# Side-chain replacements in a minibinder for pyrimidine/purine nucleoside phosphorylase

The starting design is a helical minibinder of 84 residues that rests its second and fourth helices against strands of a bacterial pyrimidine/purine nucleoside phosphorylase. All structures and binding effects described here come from computation rather than measurement.

Target sequence: MSFSVNHYFDNKVTSIAFESAQGPCTSGVMSPGEYTFGTTQHELMKVVEGELVVKLPNSDEWTSYPAGTEFEVEANVSFDVKVSVATAYLCFYS

Starting binder sequence: SVSNPPATRREMRRLARRIRALIDEGRPFDGELNDFVGYAAQFKRAGRRDEMVAEARVLIAELSKSDSEAAKNIAAMIRRRFLD

Modelled complex:
Amino acid sequence: MSFSVNHYFDNKVTSIAFESAQGPCTSGVMSPGEYTFGTTQHELMKVVEGELVVKLPNSDEWTSYPAGTEFEVEANVSFDVKVSVATAYLCFYS
Amino acid sequence: SVSNPPATRREMRRLARRIRALIDEGRPFDGELNDFVGYAAQFKRAGRRDEMVAEARVLIAELSKSDSEAAKNIAAMIRRRFLD
């Protein structure tokens, strides 16, 4: 059985889906760029290496999330991300 | 940035149909949704609101063909982000 691999935004973002001890998870990398993501579930985003600068729904401000930090996003919303350096992350779905 | 609007809009319409099909099949559609939302946001940033709105409405219309709660939730999100 091979892992499910997803590519987004013309391969600028790639992730691998797996079941973790904490539940469904993806591990991925975002290339530098600007992205808008839609959610179908609640997400816990953990930045592993690099930095995501994020504008969450209901916020007028961009917030930096460097390696070792995390943020949450509600289900069925969209959020914006700016990436200046290739960034690795984990995302947990609930 | 939207370098080829007609081609991008054709791709968005393909994604809209694909998202509805995946929802009806009970299959993951996160990638297709993210691509669609990303293209819509690119049109908005490029000042091409009428094109963005037109394609957002196409996705909402496709989703209305599904009885799924997932389709209803996504349609509401698209409306909030791109039509309101």
């Amino acid at each position: 059985m091979s892992f499910s691999v997803n590519h987004y935004f013309d391969n600028k973002v790639t992730s691998i889906a797996f079941e973790s001890a904490q539940g469904p998870c993806t591990s991925g990398v975002m290339s530098p760029g600007e992205y808008t993501f839609g959610t179908t579930q609640h997400e816990l985003m953990k930045v592993v290496e690099g930095e995501l600068v994020v504008k969450l729904p209901n916020s007028d401000e961009w917030t930096s999330y460097p390696a070792g930090t995390e943020f949450e996003v509600e289900a069925n919303v969209s959020f914006d991300v700016k990436v200046s350096v290739a960034t690795a992350y984990l995302c947990f779905y609930s | 940035s939207v370098s080829n609007p007609p081609a991008t809009r054709r791709e968005m319409r393909r994604l809209a149909r694909r998202i509805r099909a995946l929802i009806d099949e009970g299959r993951p559609f996160d990638g297709e949704l993210n691509d669609f939302v990303g293209y819509a946001a690119q049109f908005k940033r490029a000042g091409r609101r009428d094109e963005m709105v037109a394609e957002a409405r196409v996705l909402i219309a496709e989703l209305s063909k599904s009885d799924s709660e997932a389709a209803k939730n996504i349609a509401a999100m698209i409306r909030r982000r791109f039509l309101d």

On binder helix 2, Asn34 and Asp35 hydrogen-bond to the target backbone at Gly38 and Phe9, respectively, while binder Val37 and Ala41 lie against target Thr36. Binder Phe29 and Asp30 meet target Thr40. From helix 4, Asn73, Met77 and Arg80 gather around target Asn76, and binder Arg81 reaches target Ser78 and Asp80. Each mutant alters the binder, starting from the best design so far.

## D30S

The D30S mutant is expected to bind on par with the starting design. Binder Asp30 hydrogen-bonds to target Thr40, whereas the shorter serine finds no lasting partner. That bond appears to be worth little, perhaps because water can take its place. Aspartate is retained.

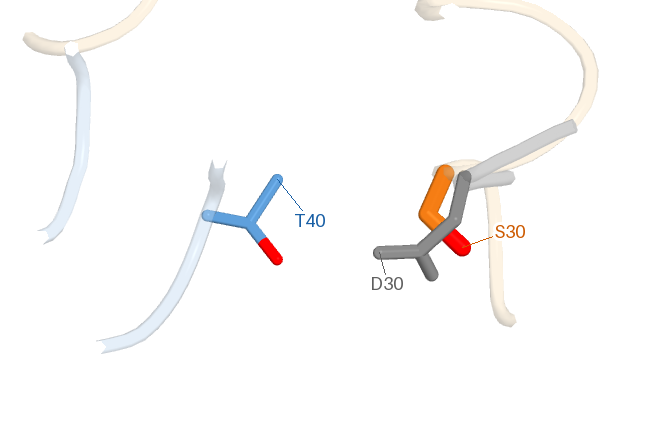
D30S beside target Thr40, with the old side chain in gray, the new one in orange and target residues in blue. Here and below, any dashes link polar atoms that lie close in one sampled model; some don't hold up in repeat predictions, and the text doesn't count them.

## N34M, V37H and M77F

Owing to N34M, V37H and M77F, the complex is predicted to weaken greatly, and none is kept. The original residues bond to the backbone of target Gly38 and cover target Thr36, Phe37, Asn76 and Val77. The mutant cannot be placed reliably. Larger side chains on both helices may crowd the strands, but their separate effects are unresolved.

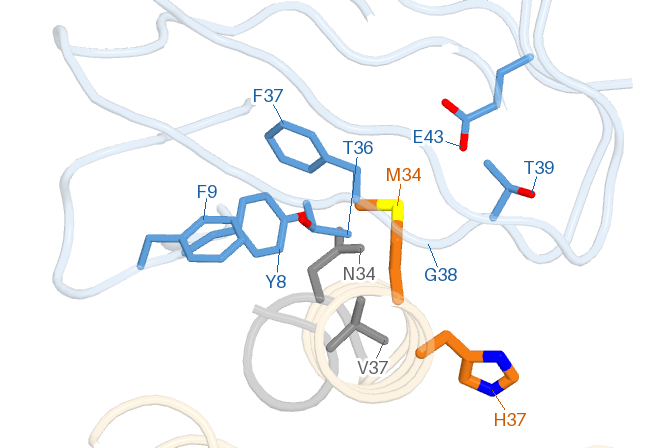
N34M and V37H near target Tyr8, Phe9, Thr36, Phe37 and Gly38.

## N34T, V37I and R81W

The N34T, V37I and R81W mutant, set against the starting design, is a far weaker binder in the prediction. Its position on the target is uncertain. Tryptophan cannot reproduce the salt bridge from binder Arg81 to target Asp80, although the helix 2 replacements may also contribute. All three are dropped.

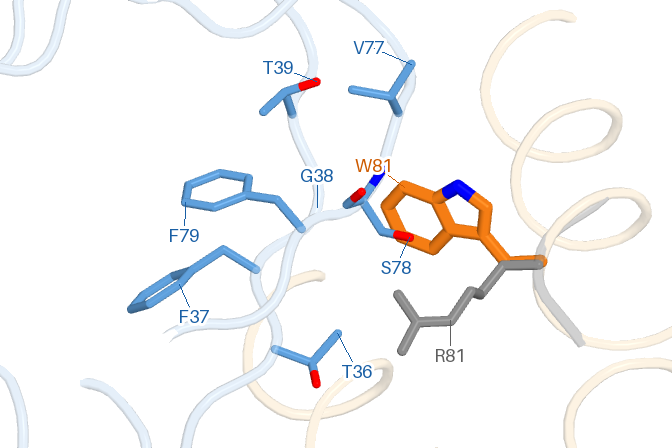
R81W near target Val77, Ser78 and Phe79, with the mutant laid onto the earlier design's pose.

## F29R

The F29R mutant is predicted to bind more weakly than the starting design. Phe29, in a binder loop, rests against target Thr40, and with arginine no dependable binding arrangement emerges. A flat, nonpolar ring probably covers threonine better than a flexible, charged chain does, and Phe29 stays.

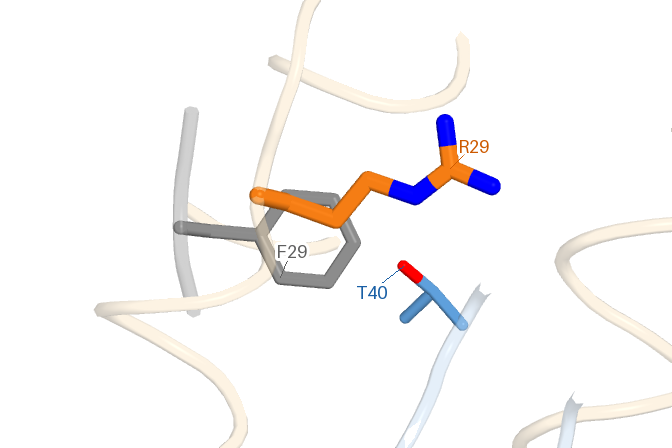
F29R beside target Thr40.

## M77H

With M77H, the modelled complex weakens sharply. Binder Met77 lies across target Asn76 and Val77, whereas the histidine mutant has no well-defined placement. Methionine can bend to fit a surface, so a rigid ring may suit this site poorly, a reading also consistent with the earlier mutant containing M77F. The starting design remains the best so far.

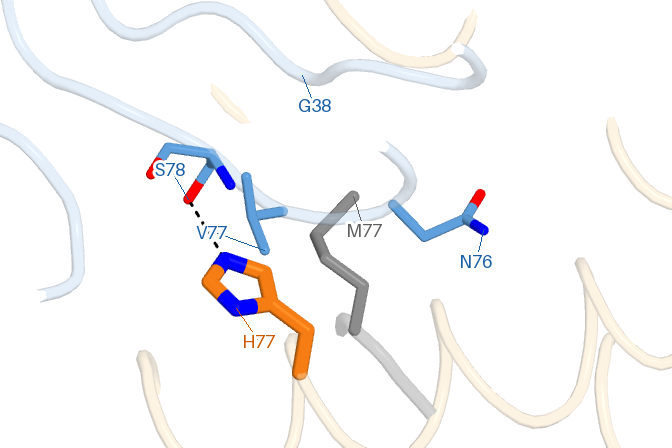
M77H near target Gly38, Asn76, Val77 and Ser78.

## E11R, G38N and R80K

The E11R, G38N and R80K mutant, set against the starting design, is a stronger predicted binder. Binder Gly38 only grazes the target, but asparagine packs against target Phe9 and hydrogen-bonds to the backbone of target Thr36. Binder Val37 also gains contact with target Phe37.

On helix 1, Arg11 brushes target Asp10, where glutamate had no steady contact. Binder Lys80 gives up arginine's bond to the backbone of target Asn76 and merely skims target Asn58. The contacts point toward Asn38, though this mutant alone cannot assign credit. All three replacements are carried forward.

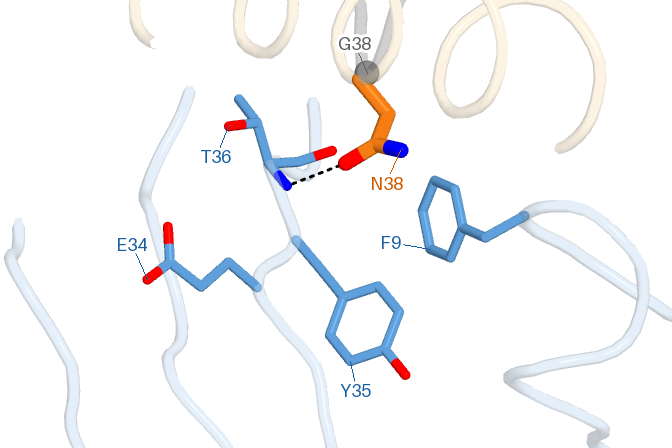
G38N near target Phe9, Glu34, Tyr35 and Thr36.

## R81M

The R81M mutant is expected to bind far more weakly than the best design so far. Methionine keeps much of arginine's length but lacks the charged tip that hydrogen-bonds to target Ser78 and pairs with target Asp80. No reliable complex is found, which suggests that these polar interactions anchor helix 4. Arg81 is kept.

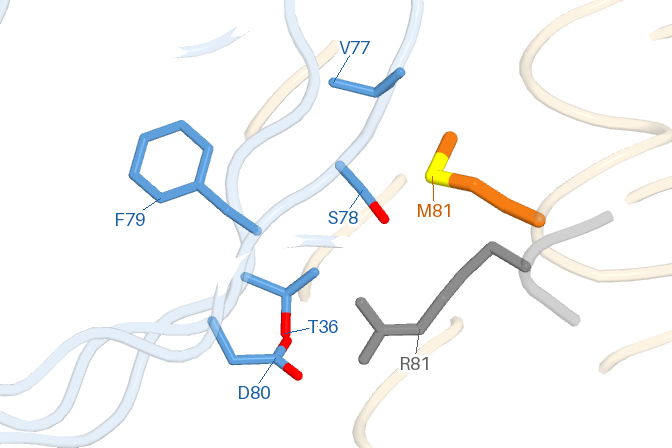
R81M near target Ser78, Phe79 and Asp80.

## G31V

Owing to G31V, the computed complex strengthens greatly. Gly31, early in binder helix 2, scarcely reaches target Tyr8, while valine packs against both target Asn6 and Tyr8. Binder Asn34 also gains contact with that tyrosine, although binder Val37 loses target Phe37. Valine probably fills a space that glycine leaves open, burying nonpolar surface against the ring. This mutant becomes the best design so far.

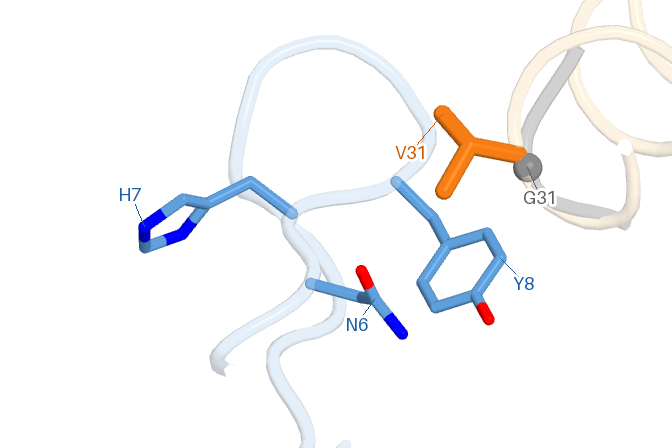
G31V beside target Asn6, His7 and Tyr8.

## A41M

Compared with the best design so far, the A41M mutant is predicted to be a weaker binder. Both side chains touch target Thr36. Elsewhere, binder Leu33 gains packing against target Gly38, and binder Arg45 loses its packing against target Glu34. The added bulk may shift how helix 2 sits without giving position 41 a new partner. Alanine stays.

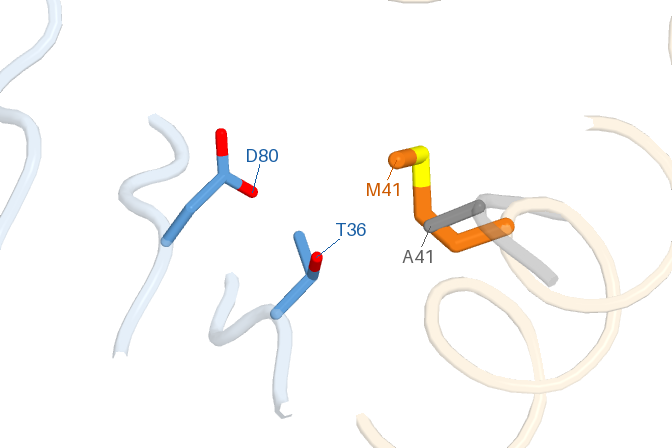
A41M near target Thr36 and Asp80.

## N38L

The N38L mutant is expected to show much weaker binding than the best design so far. Leucine still meets target Phe9 and adds target Tyr35, but the bond to the backbone of target Thr36 disappears, as does the packing of binder Arg45 against target Glu34. Leucine resembles asparagine in shape, so the likely cost is covering a polar backbone group without offering it a partner. Asn38 is retained.

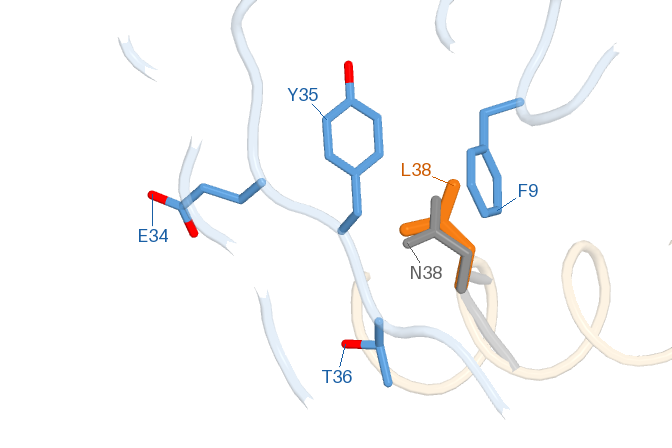
N38L near target Phe9, Glu34, Tyr35 and Thr36.

## R45K

After R45K, the complex is predicted to hold about as well as before. Arg45, on binder helix 2, both packs against target Glu34 and forms a salt bridge with it, while lysine keeps only the bridge. Positive charge seems to matter more here than the shape of the group carrying it. The design keeps arginine.

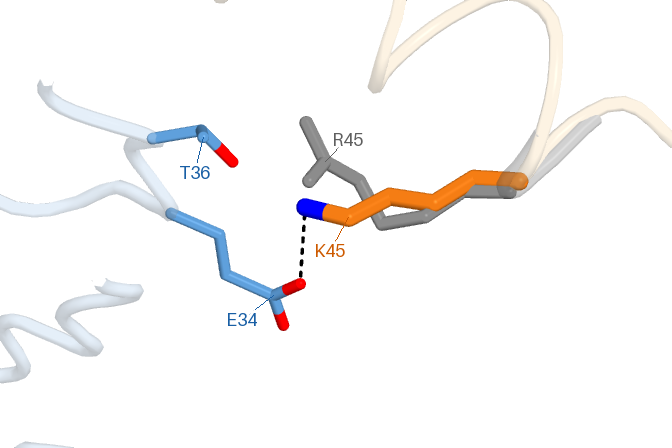
R45K beside target Glu34 and Thr36.

## N38G

The N38G mutant, set against the best design so far, is computed to be a weaker binder. Restoring glycine removes the bond to the backbone of target Thr36 and leaves only a glancing contact with target Phe9, which binder Asn34 also stops packing against. Because binder Arg11 and Lys80 are unchanged, this reversal isolates a contribution from Asn38, which stays.

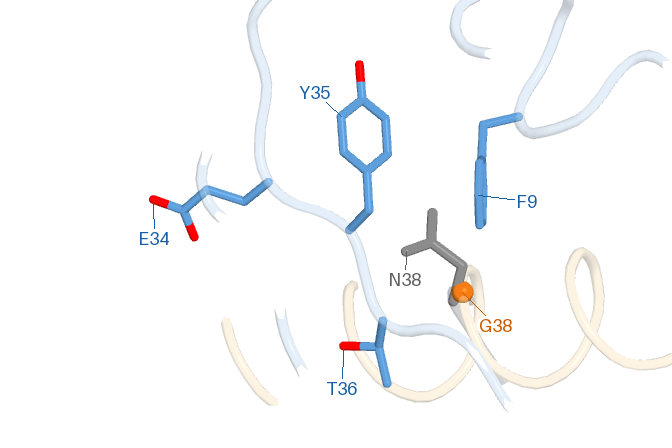
N38G near target Phe9, Glu34, Tyr35 and Thr36.

## F29N, L33Y and N73L

The F29N, L33Y and N73L mutant is expected to bind far more weakly than the best design so far. Beforehand, binder Phe29 covers target Thr40, binder Leu33 lightly touches target Gly38 and Thr40, and binder Asn73 meets target Asn76. The mutant has no trustworthy placement. Losing the Phe29 ring may contribute, as F29R suggests, but the effects cannot be separated and none of the replacements is adopted.

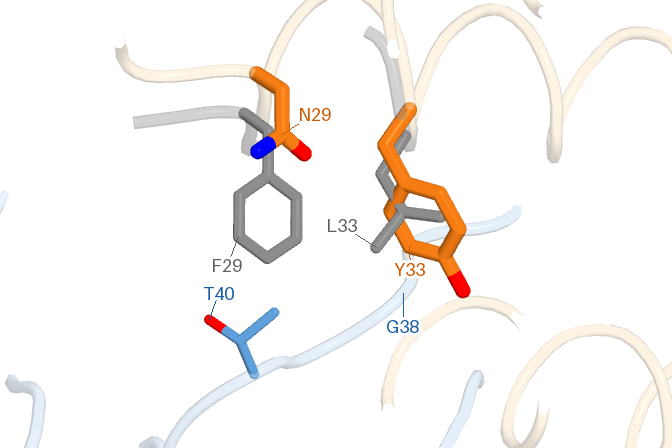
L33Y and F29N near target Gly38 and Thr40.

## N34L, D35H and N73L

Owing to N34L, D35H and N73L, the modelled complex weakens severely, and its geometry becomes uncertain. Leucine's side chain cannot make the bond from binder Asn34 to the backbone of target Gly38, and histidine may disturb the one from binder Asp35 to the backbone of target Phe9. N73L again appears only in company, so its own effect is unknown. The mutant is set aside.

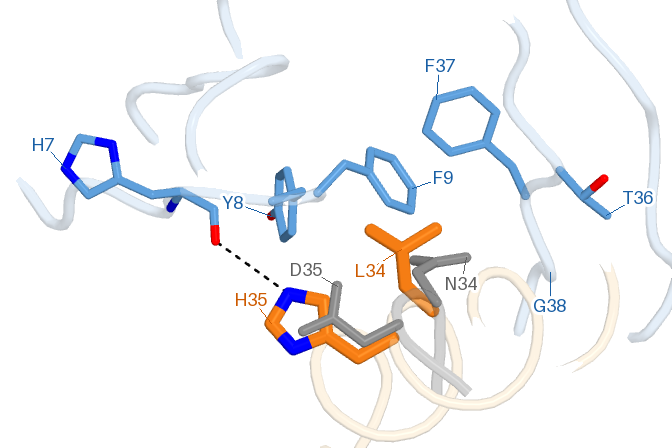
N34L and D35H near target Tyr8, Phe9, Phe37 and Gly38.

## V31A, N38G and E51H

The V31A, N38G and E51H mutant is a far weaker predicted binder than the best design so far. Binder Ala31 keeps target Tyr8 but no longer reaches target Asn6, and glycine repeats the losses seen with N38G alone. Position 51, on binder helix 3, makes no steady target contact as either glutamate or histidine. The drop exceeds that of N38G, plausibly because of the trimmed valine, though an indirect effect of E51H is possible. None of the three is carried forward.

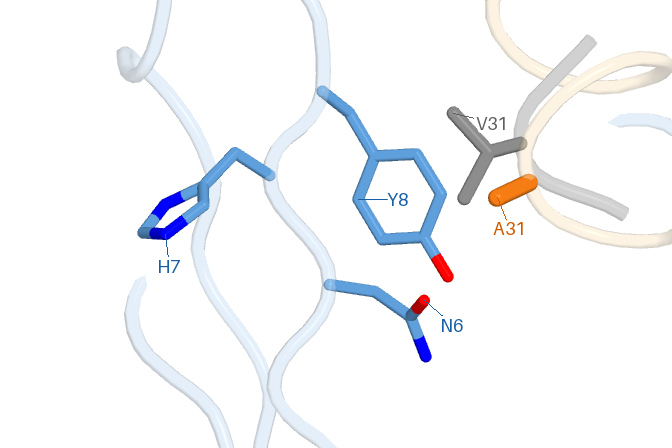
V31A beside target Asn6, His7 and Tyr8.

## N34S

The N34S mutant is predicted to show much stronger binding than the best design so far. Serine preserves asparagine's packing against target Tyr8, Phe9 and Phe37 and its bond to the backbone of target Gly38, so its own contacts do not explain the gain. Nearby, however, binder Leu33 now packs against target Gly38, and binder Val37 regains target Phe37. A shorter side chain that makes the same bond may let helix 2 settle closer. N34S is carried forward.

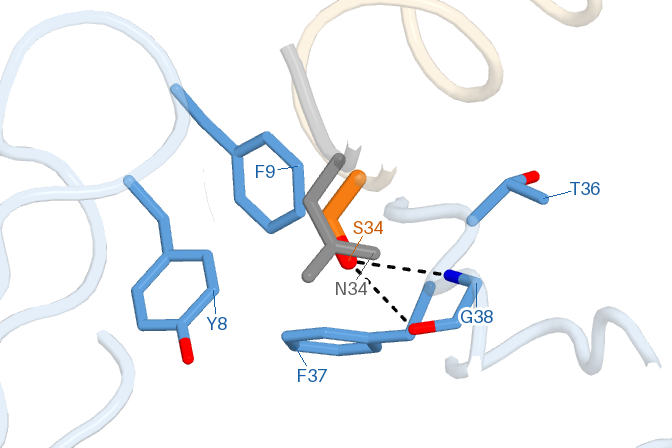
N34S near target Tyr8, Phe9, Phe37 and Gly38.

## N38G in the Ser34 design

When N38G is made alongside binder Ser34, the complex is predicted to weaken. Glycine again forfeits the bond to target Thr36 and hardly reaches target Phe9, and binder Ser34 loses its packing against that ring. Asn38 thus appears to support either asparagine or serine one helical turn away, and it is retained.

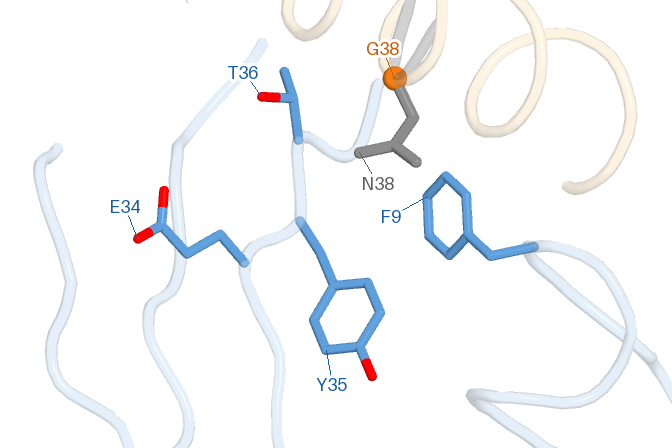
N38G in the Ser34 design, near target Phe9, Glu34, Tyr35 and Thr36.

## N38V

The N38V mutant, set against the best design so far, is expected to be a far weaker binder, and it cannot be positioned with confidence. Valine's side chain cannot replace asparagine's bond to target Thr36. Like leucine, it costs more than glycine does, suggesting that nonpolar bulk beside this backbone is worse than an empty space. Asn38 stays.

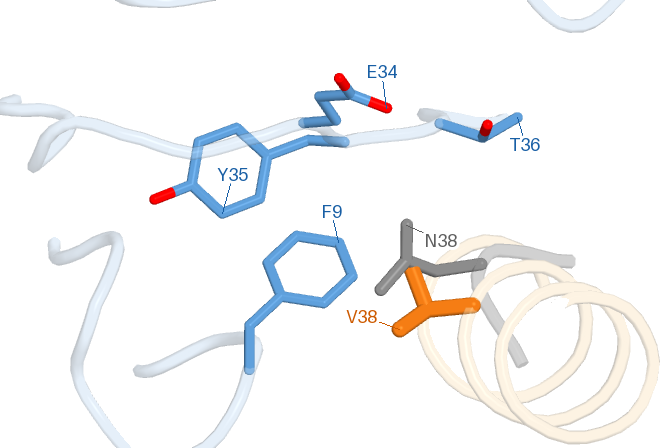
N38V near target Phe9, Glu34, Tyr35 and Thr36.

## The design with E11R, G31V, N34S, G38N and R80K

The best design overall carries these five replacements. It is predicted to bind far better than the starting design, with a confidently modelled interface in which binder Arg11 forms a salt bridge with target Asp10 and binder Tyr39 hydrogen-bonds to the same residue.

Final binder sequence: SVSNPPATRRRMRRLARRIRALIDEGRPFDVELSDFVNYAAQFKRAGRRDEMVAEARVLIAELSKSDSEAAKNIAAMIRKRFLD

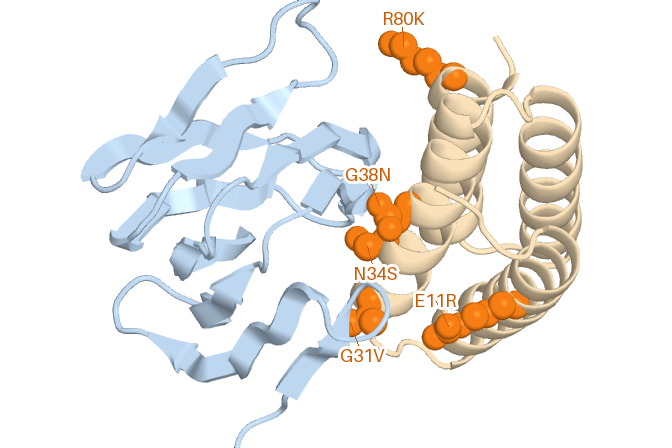
The final complex, with the target in pale blue, the binder in pale orange and side chains that differ from the start as orange spheres.

## What this target wants from a binder

The predictions favor a helix 2 that bonds to the target's backbone through compact polar side chains while packing against its aromatic rings. Binder Ser34 serves target Gly38, and binder Asn38 serves target Thr36. Binder Asp35 does likewise for target Phe9, though it is never tested alone. At binder position 31, valine is favored to cover target Asn6 and Tyr8.

Around this center, the predictions favor the binder's aromatic Phe29, small Ala41, flexible and nonpolar Met77, and positively charged Arg81 opposite target Ser78 and Asp80. Binder position 45 accepts arginine or lysine, and position 30 accepts aspartate or serine. The separate merits of binder Arg11 and Lys80 remain unknown.

The binder changes to avoid, by these predictions, are glycine and especially nonpolar side chains at 38, methionine's bulk at 41, arginine at 29, histidine at 77 and loss of the charge at 81. Added size appears to help where it fills a gap with suitable chemistry, while at position 34 the smaller serine is favored for making the same backbone bond.